# Reading a Nanobody Interface, One Substitution at a Time

The target is FABP1 from Parachela, an order of tardigrades. It belongs to the fatty-acid-binding proteins, small carriers of fatty acids inside cells. The binder is a nanobody, a single antibody domain that reaches its target mainly through three loops, CDR1 to CDR3, held on a framework. Both chains are numbered sequentially from their first residue, so the nanobody numbers do not follow an antibody scheme.

Target sequence: MERKTASHNWSGVYKHESDDNLEAYERARAQQLTEEQLKVILDQHPVVEIRQDGDNFYMKTTLNFRPVQELKFTLGHEWFTTTPDGRKISNVFLVDGNRLIQRQTDEQENFIEYIREFKNDKMYLELRRGPVVARRCFKKVPGL

Starting nanobody: EVQLVESGGGLVQAGGSLRLSCVASGINFNSAWSAWYRQPPGNERDWVATILRGSTQYADSVKGRFTVSRDNAKNTLYLQMNSLEPEDTATYYCWDDVLEIWGQGTLVTVSS

Here is the predicted structure of the unmutated complex.
């Protein structure tokens, strides 16, 4: 059952540990990848920092000690972005048990989800493109 | 090491011009969408311009004033900004679609 309020606190620093099926996902997502580009993607080991205060989140992704993505969001609160091809996308984060769900919805009500599942000291990021599903495993840094 | 680095921001008078650059390392721009976004103070990040396989698109607010281009030999994305207005004041970010990442941004301040 998807919810707009958190029942867990997932604050922490999560370091990339391993991937499952990431190559197949990246080939499905980004058409015309060169083998060199794919190798760069597969060799990435991002660090994800989550700071959570109730339903309010700050999420920062870092590569080689440099921030490459930062998000501030509140569960259930919708915001709009424009894709590079000019399409308007609605964004929202929701919670379902130990899963943080990022949903992006287009104007035709089609959507994509990025699902983060928190289990023990790990976070699993599910990436889906049609029938292709990949998972990225991140390990929480103790005491952070 | 993968990195996007924006530069060329600064303080400029209304009506002036600036050229922003975004240099990529560890990945090539030539295979995917490259875009500029901007975040005005206290506001959400807005799309500005996109280049894809030689085709360009622009937000209505910048059409005719801004030009996006790419130099593949230098692995650099450019934004030529002309006829700047105070409303163009923002931090400008480049976006790489292959890695789905942002650069660190470069601040543009347009004074009246």
């Amino acid at each position: 059952m998807e919810r707009k309020t958190a029942s867990h606190n997932w604050s922490g620093v999560y370091k990339h540990e391993s991937d499952d099926n990431l190559e197949a996902y990246e080939r499905a997502r980004a058409q015309q990848l060169t083998e060199e580009q794919l190798k760069v993607i597969l060799d990435q080991h991002p660090v994800v920092e989550i700071r959570q205060d109730g339903d309010n989140f700050y999420m920062k992704t870092t590569l080689n000690f440099r921030p490459v993505q930062e998000l501030k969001f509140t569960l259930g609160h919708e915001w709009f972005t424009t894709t590079p091809d000019g399409r308007k996308i609605s964004n929202v984060f929701l919670v379902d048990g130990n899963r943080l769900i990022q949903r992006q919805t287009d104007e035709q009500e089609n959507f994509i989800e990025y699902i983060r599942e928190f289990k023990n000291d790990k976070m699993y990021l599910e990436l889906r493109r049609g029938p292709v599903v990949a998972r990225r495993c991140f390990k929480k840094v103790p005491g952070l | 090491e993968v990195q996007l680095v924006e530069s060329g921001g600064g303080l400029v008078q209304a009506g002036g011009s600036l050229r922003l650059s975004c240099v990529a390392s560890g990945i090539n721009f030539n295979s995917a969408w490259s875009a500029w976004y901007r975040q005005p103070p206290g506001n959400e990040r807005d799309w500005v311009a996109t280049i894809l396989r030689g085709s360009t698109q622009y937000a209505d607010s910048v059409k005719g004033r801004f030009t996006v281009s790419r130099d593949n030999a230098k692995n650099t994305l450019y934004l030529q900004m002309n006829s700047l207005e105070p409303e163009d004041t923002a931090t400008y970010y480049c976006w790489d679609d292959v890695l789905e990442i942002w650069g660190q941004g470069t601040l543009v301040t347009v004074s009246s």

Structures and outcomes here are all computed by a prediction model; no experiment has tested them.

The site on the target combines a helical patch (R29, Q37, V40, I41) with neighboring strands (including R66, V68, Q69 and T82) and loops (including Q32, N64, P84 and D85). It offers greasy surface at V40, I41 and V68, positive charge at R29 and R66, and negative charge at D85.

In the starting model, binder CDR3 covers the helical patch and V68: the backbones of D97 and V98 hydrogen-bond to target R29, V98 and L99 rest on I41, E100 lies against R29, and I101 sits on V68. In CDR1, I27 and S31 meet Q37, while W33 covers P84 and D85. In CDR2, T50 touches P84 and hydrogen-bonds to its backbone. The framework helps too: E1 forms a salt bridge with R66, Q3 lies against R66, Y37 and W47 meet T82, and W102 pairs with V68 backbone to backbone.

Each round starts from the working design, the best predicted so far.

## Round 1: E100→M / I101→V

This round changes two neighbors in binder CDR3. The complex formed by the target and the binder bearing E100→M / I101→V is likely much looser than with the working design, which stays unchanged. Before the change, E100 lies against target R29 and I101 against V68. The model gives no trustworthy placement for the new side chains. Methionine removes a negative charge near a positive arginine, and valine is smaller than isoleucine; either could plausibly hurt, and the pair cannot be separated here.

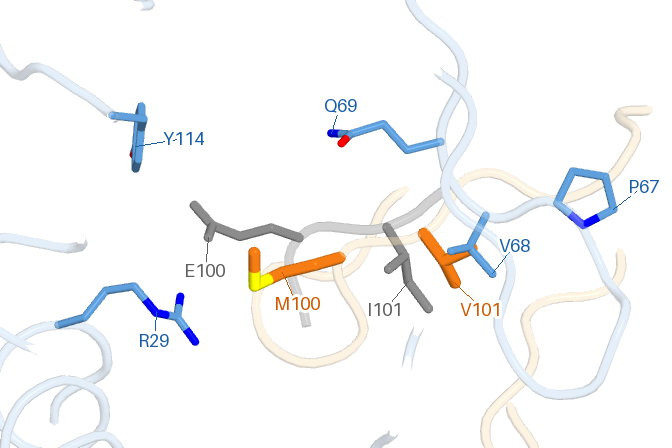
Binder E100→M / I101→V laid onto the earlier design's pose, with the old side chains in gray, the new ones in orange, and target residues including R29 and V68 in blue. In every panel, a dashed line is a polar contact in that particular model; the description keeps to bonds found in a majority of the models.

## Round 2: S31→N

S31 sits in binder CDR1. Upon S31→N, the complex with the target is predicted to form less readily, so serine stays. The serine hydrogen-bonds to target Q37. Asparagine is also polar but larger, and may not fit the same space; its position is not reliably modelled, so this remains a guess.

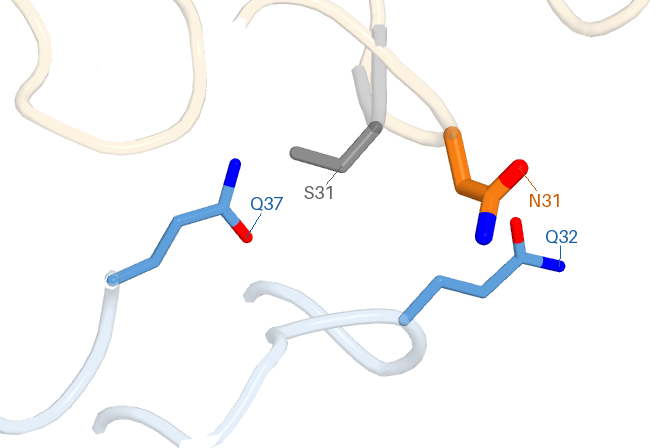
Binder S31→N near target Q32 and Q37.

## Round 3: T50→L / E100→G

One substitution falls in CDR2, the other in CDR3. Per the model, T50→L / E100→G probably lowers affinity for the target substantially, and neither is kept. T50 touches target P84 and its side chain hydrogen-bonds to the P84 backbone; E100 lies against R29. Leucine cannot make that hydrogen bond, and glycine has no side chain to cover R29. Both losses are plausible causes, but the new pose is uncertain and the shares of blame are unknown.

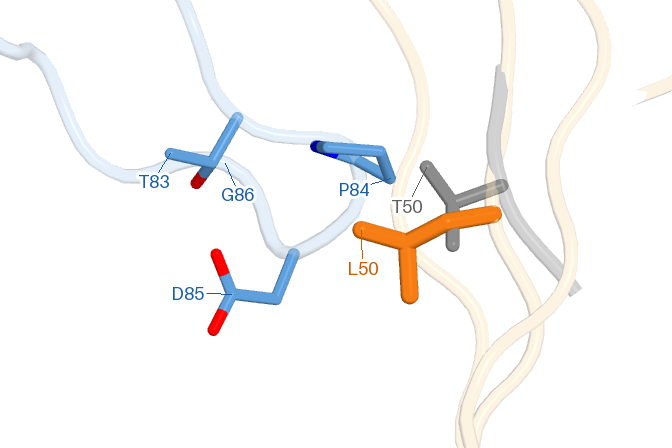
Binder T50→L near target T83, P84, D85 and G86.

## Round 4: Q57→V

Q57, in CDR2, lies at the margin of the interface, with only slight contact to target P84, D85 and G86. After Q57→V, the binder is predicted to show a loss in affinity relative to the working design, which keeps its glutamine. Valine swaps a polar side chain for a greasy one beside the charged D85, a likely mismatch, though the model does not settle where it goes.

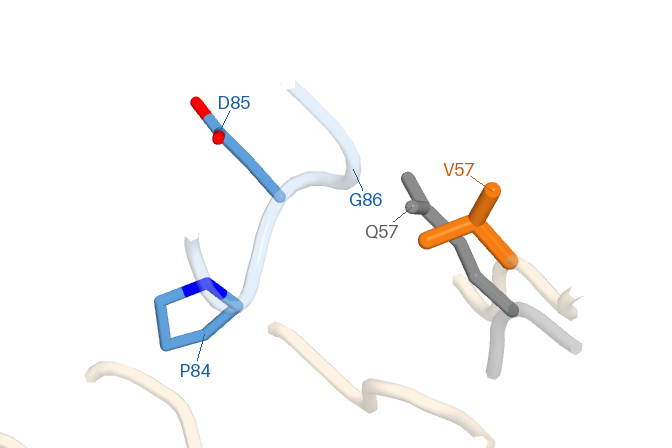
Binder Q57→V beside target P84, D85 and G86.

## Round 5: I101→T

I101, in CDR3, is now changed alone. As far as binding the target goes, I101→T is predicted to be strongly detrimental, and isoleucine remains. It rests on target V68, a greasy contact. Threonine is smaller and more polar, so it probably covers V68 less well, though its pose is unresolved.

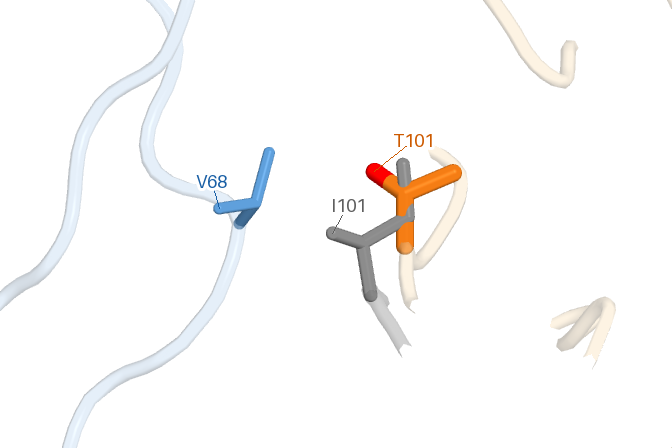
Binder I101→T at target V68.

## Round 6: I101→L

The same position now receives leucine. If the binder undergoes I101→L, its complex with the target is expected to form far less readily, so the working design is again unchanged. Leucine is as greasy as isoleucine and similar in size, so greasiness alone does not secure this position. The spot over V68 may be sensitive to side-chain shape, but without a dependable pose that is only an inference.

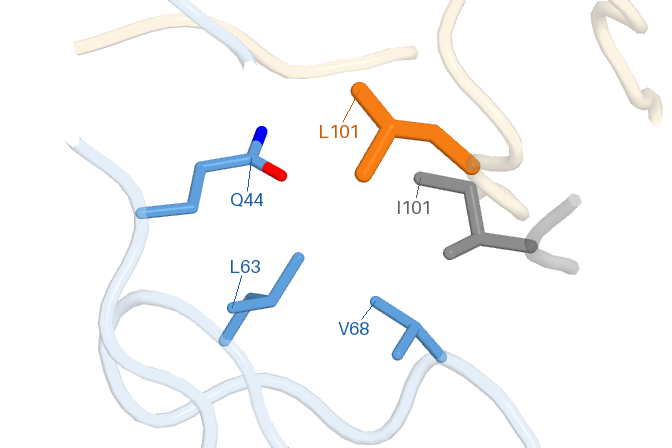
Binder I101→L near target Q44, L63 and V68.

## Round 7: Q57→K

Back in CDR2, position 57 receives a lysine. The complex formed by the target and the binder bearing Q57→K is likely tighter than with the working design, and the substitution is carried forward. Where glutamine makes only marginal contact, K57 lies against target D85 and its side chain hydrogen-bonds to the D85 backbone. A positive side chain beside a negative residue is a plausible source of the gain.

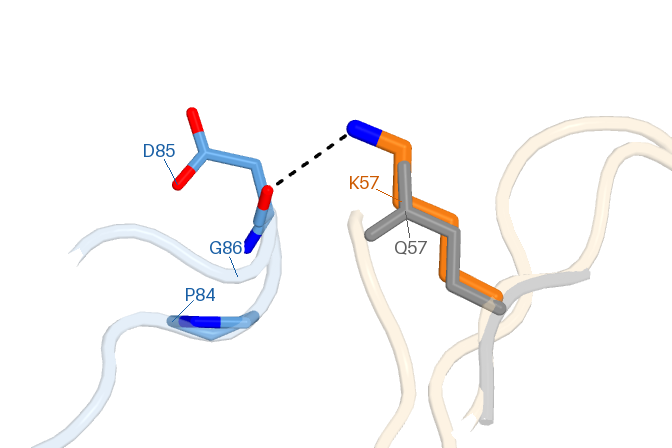
Binder Q57→K beside target P84, D85 and G86.

## Round 8: K57→H

The new lysine is now replaced by histidine. Upon K57→H, the complex with the target is predicted to form much less readily, and K57 stays. The lysine's contact and hydrogen bond to D85 are what is at stake. Histidine is shorter and usually uncharged at neutral pH, so it probably answers D85 less well, although its placement is unclear.

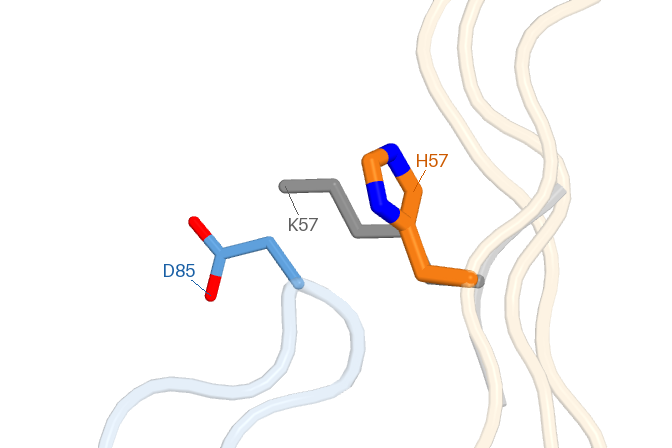
Binder K57→H at target D85.

## Round 9: E100→Q

This substitution in CDR3 removes a charge while nearly preserving size. Per the model, E100→Q probably boosts affinity for the target, and Q100 joins the working design. The contacts do not explain why. In the current pose, E100 has a salt bridge with target R29 and a backbone hydrogen bond to Q69; Q100 is modelled only resting against R29. A contact list that shrinks can still accompany a better prediction.

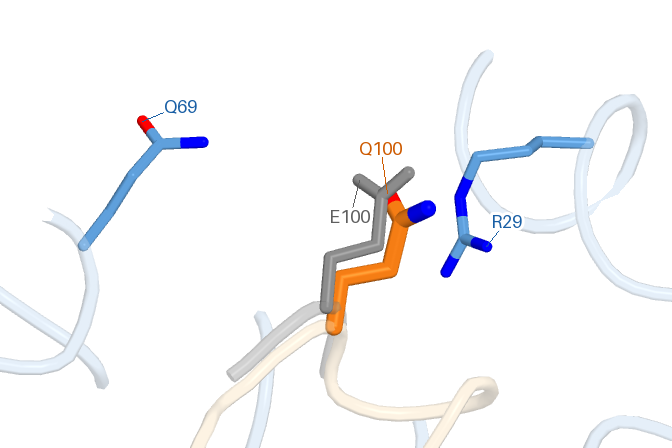
Binder E100→Q near target R29 and Q69.

## Round 10: D97→Q / V98→Q

Two adjacent CDR3 residues both become glutamine. After D97→Q / V98→Q, the binder is predicted to show a large loss in affinity relative to the working design, so both are dropped. Both backbones still hydrogen-bond to target R29, and Q98 still touches Q37 and adds a side-chain hydrogen bond to the Q31 backbone. Elsewhere, however, I101 loses its contact with V68. That loss may contribute, but the two substitutions cannot be told apart.

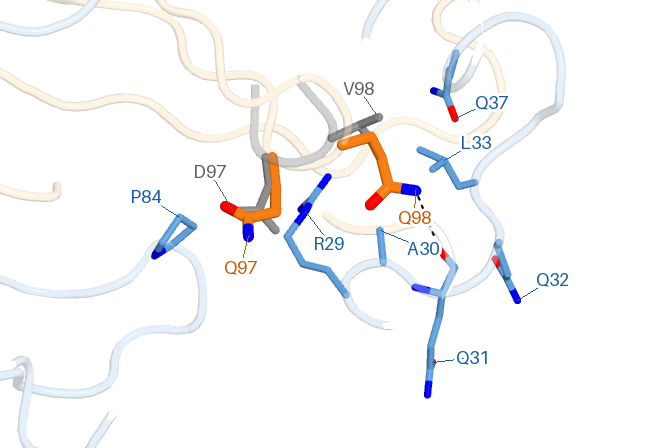
Binder D97→Q / V98→Q near target residues including R29, Q31 and Q37.

## Round 11: T50→R

T50 in CDR2 now becomes a long, positively charged residue. As far as binding the target goes, T50→R is predicted to be neutral, and it is not carried forward. R50 gains a salt bridge with target D85 and still touches P84, but the threonine's hydrogen bond to the P84 backbone goes. So do K57's hydrogen bond to D85 and I101's contact with V68. The new charge pairing probably offsets what is lost.

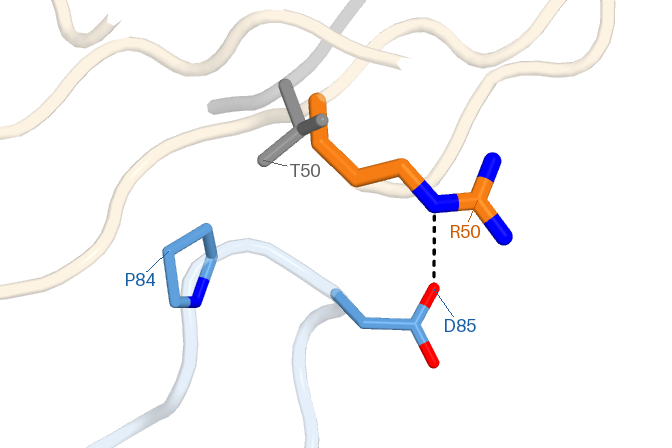
Binder T50→R at target P84 and D85.

## Round 12: V98→S

V98 in CDR3 is changed alone, to a small polar residue. If the binder undergoes V98→S, its complex with the target is expected to form less readily, so valine stays. The backbone hydrogen bond to target R29 survives, but the side chain's contact with Q37 disappears. Serine is probably too small to fill valine's place.

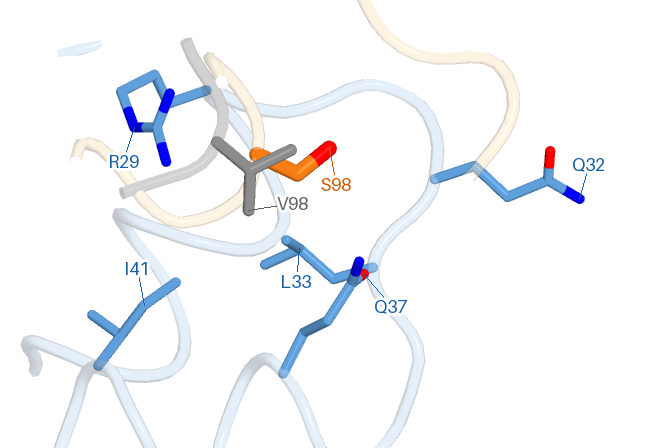
Binder V98→S near target residues including R29, Q37 and I41.

## Round 13: A35→R

A35, in CDR1, is a small residue that only grazes target P84. The complex formed by the target and the binder bearing A35→R is likely much looser than with the working design, and alanine is retained. R35 does gain contact with P84, yet Y37 loses its hydrogen bond to the T82 backbone and W47 loses its contacts with T82 and G86. A bulky side chain here probably disturbs its neighbors.

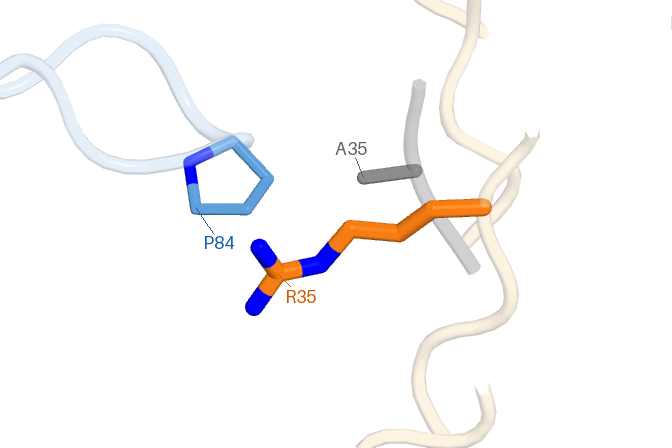
Binder A35→R at target P84.

## Round 14: I27→L

I27 in CDR1 rests on target Q37 and V40. Upon I27→L, the complex with the target is predicted to form less readily, and isoleucine stays. L27 touches the same two residues, and Y37 and W95 even gain contacts with T82 and P84. Nothing in these contacts accounts for the drop.

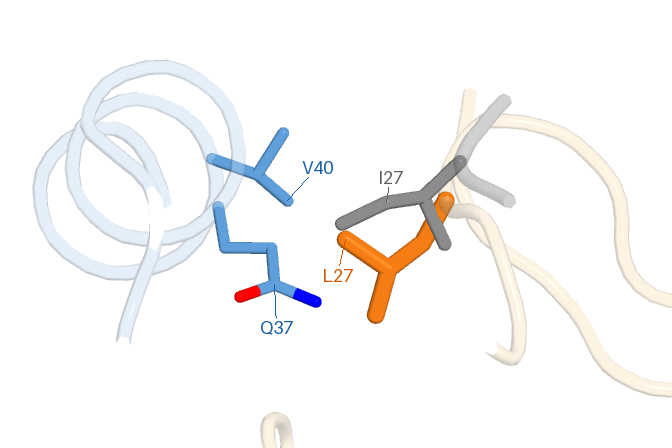
Binder I27→L near target Q37 and V40.

## Round 15: T50→I

Position 50 now receives a greasy residue close to threonine in shape. Per the model, T50→I probably lowers affinity for the target substantially, so the working design keeps T50. Isoleucine cannot make threonine's side-chain hydrogen bond to the P84 backbone, which may be the cost, though its modelled position is not dependable.

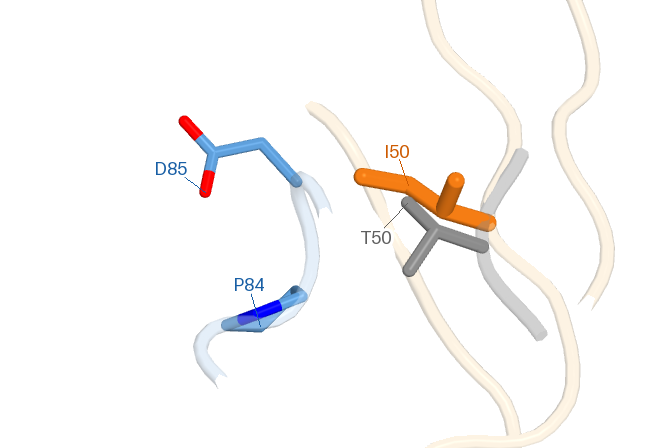
Binder T50→I near target P84 and D85.

## Round 16: T50→S / L99→F

A CDR2 substitution is paired with one in CDR3. After T50→S / L99→F, the binder is predicted to show a gain in affinity over the working design, and both are carried forward. S50 keeps the side-chain hydrogen bond to the target P84 backbone but loses threonine's packing there. F99 reaches Q37 and V40 as well as I41, and Q100 regains a backbone hydrogen bond to Q69. The larger aromatic ring probably helps by covering more greasy surface, but no round tests either substitution alone.

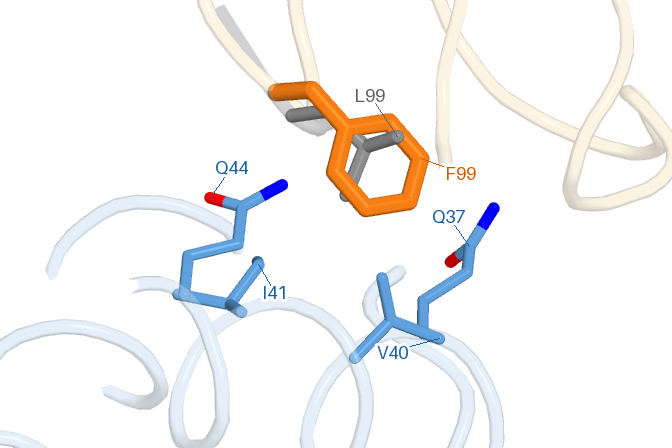
Binder L99→F near target Q37, V40, I41 and Q44.

## Round 17: S31→N

The CDR1 substitution from Round 2 returns in a changed design. As far as binding the target goes, S31→N is now predicted to be neutral, and serine stays. S31 here hydrogen-bonds to the target Q32 backbone, whereas N31 makes only glancing contact with Q32. That bond probably contributes little in this setting, and the different result in Round 2 shows that a substitution's effect can depend on its surroundings.

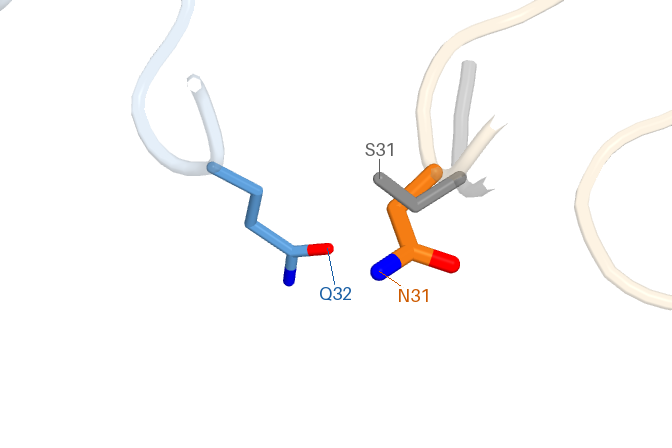
Binder S31→N at target Q32.

## The final design

The best design overall is the one from Round 16, carrying T50→S, Q57→K, L99→F and E100→Q. It is predicted to bind far better than the starting nanobody, with moderate confidence in its modelled interface.

Final nanobody: EVQLVESGGGLVQAGGSLRLSCVASGINFNSAWSAWYRQPPGNERDWVASILRGSTKYADSVKGRFTVSRDNAKNTLYLQMNSLEPEDTATYYCWDDVFQIWGQGTLVTVSS

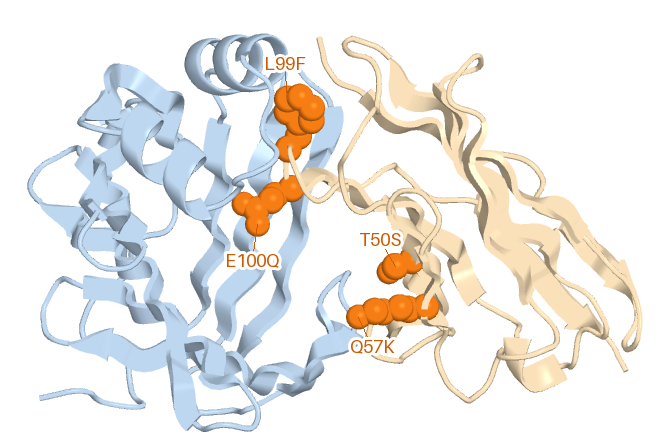
The whole final complex, with the target in pale blue, the binder in pale orange, and the side chains that differ from the start as orange spheres.

## What this target wants from a binder

The predictions favor a CDR3 that is greasy where it meets the helix and V68. Isoleucine at 101 is the clearest requirement: threonine and leucine each fare far worse, and valine fails in a pair. Valine at 98 is favored over serine, and probably over glutamine, which was tested only alongside D97→Q. Phenylalanine at 99 is promising for Q37, V40 and I41, but its benefit is not separated from that of T50→S. At 100, near R29, glutamine is favored over glutamate for reasons the contacts do not show; methionine and glycine appear only in losing pairs.

Around P84 and D85, position 50 favors a small side chain that can hydrogen-bond to the P84 backbone. Isoleucine is predicted to be costly there, and leucine is suspect, while arginine breaks even by pairing with D85. Position 57 favors lysine beside D85, over glutamine, valine or histidine.

In CDR1, the predictions favor keeping A35 small and I27 unchanged, while S31 is a safe choice whose importance varies with context. The framework contacts from E1, Q3, Y37, W47 and W102 persist in the final model but were never varied directly, so keeping them is a sensible default, not a tested rule.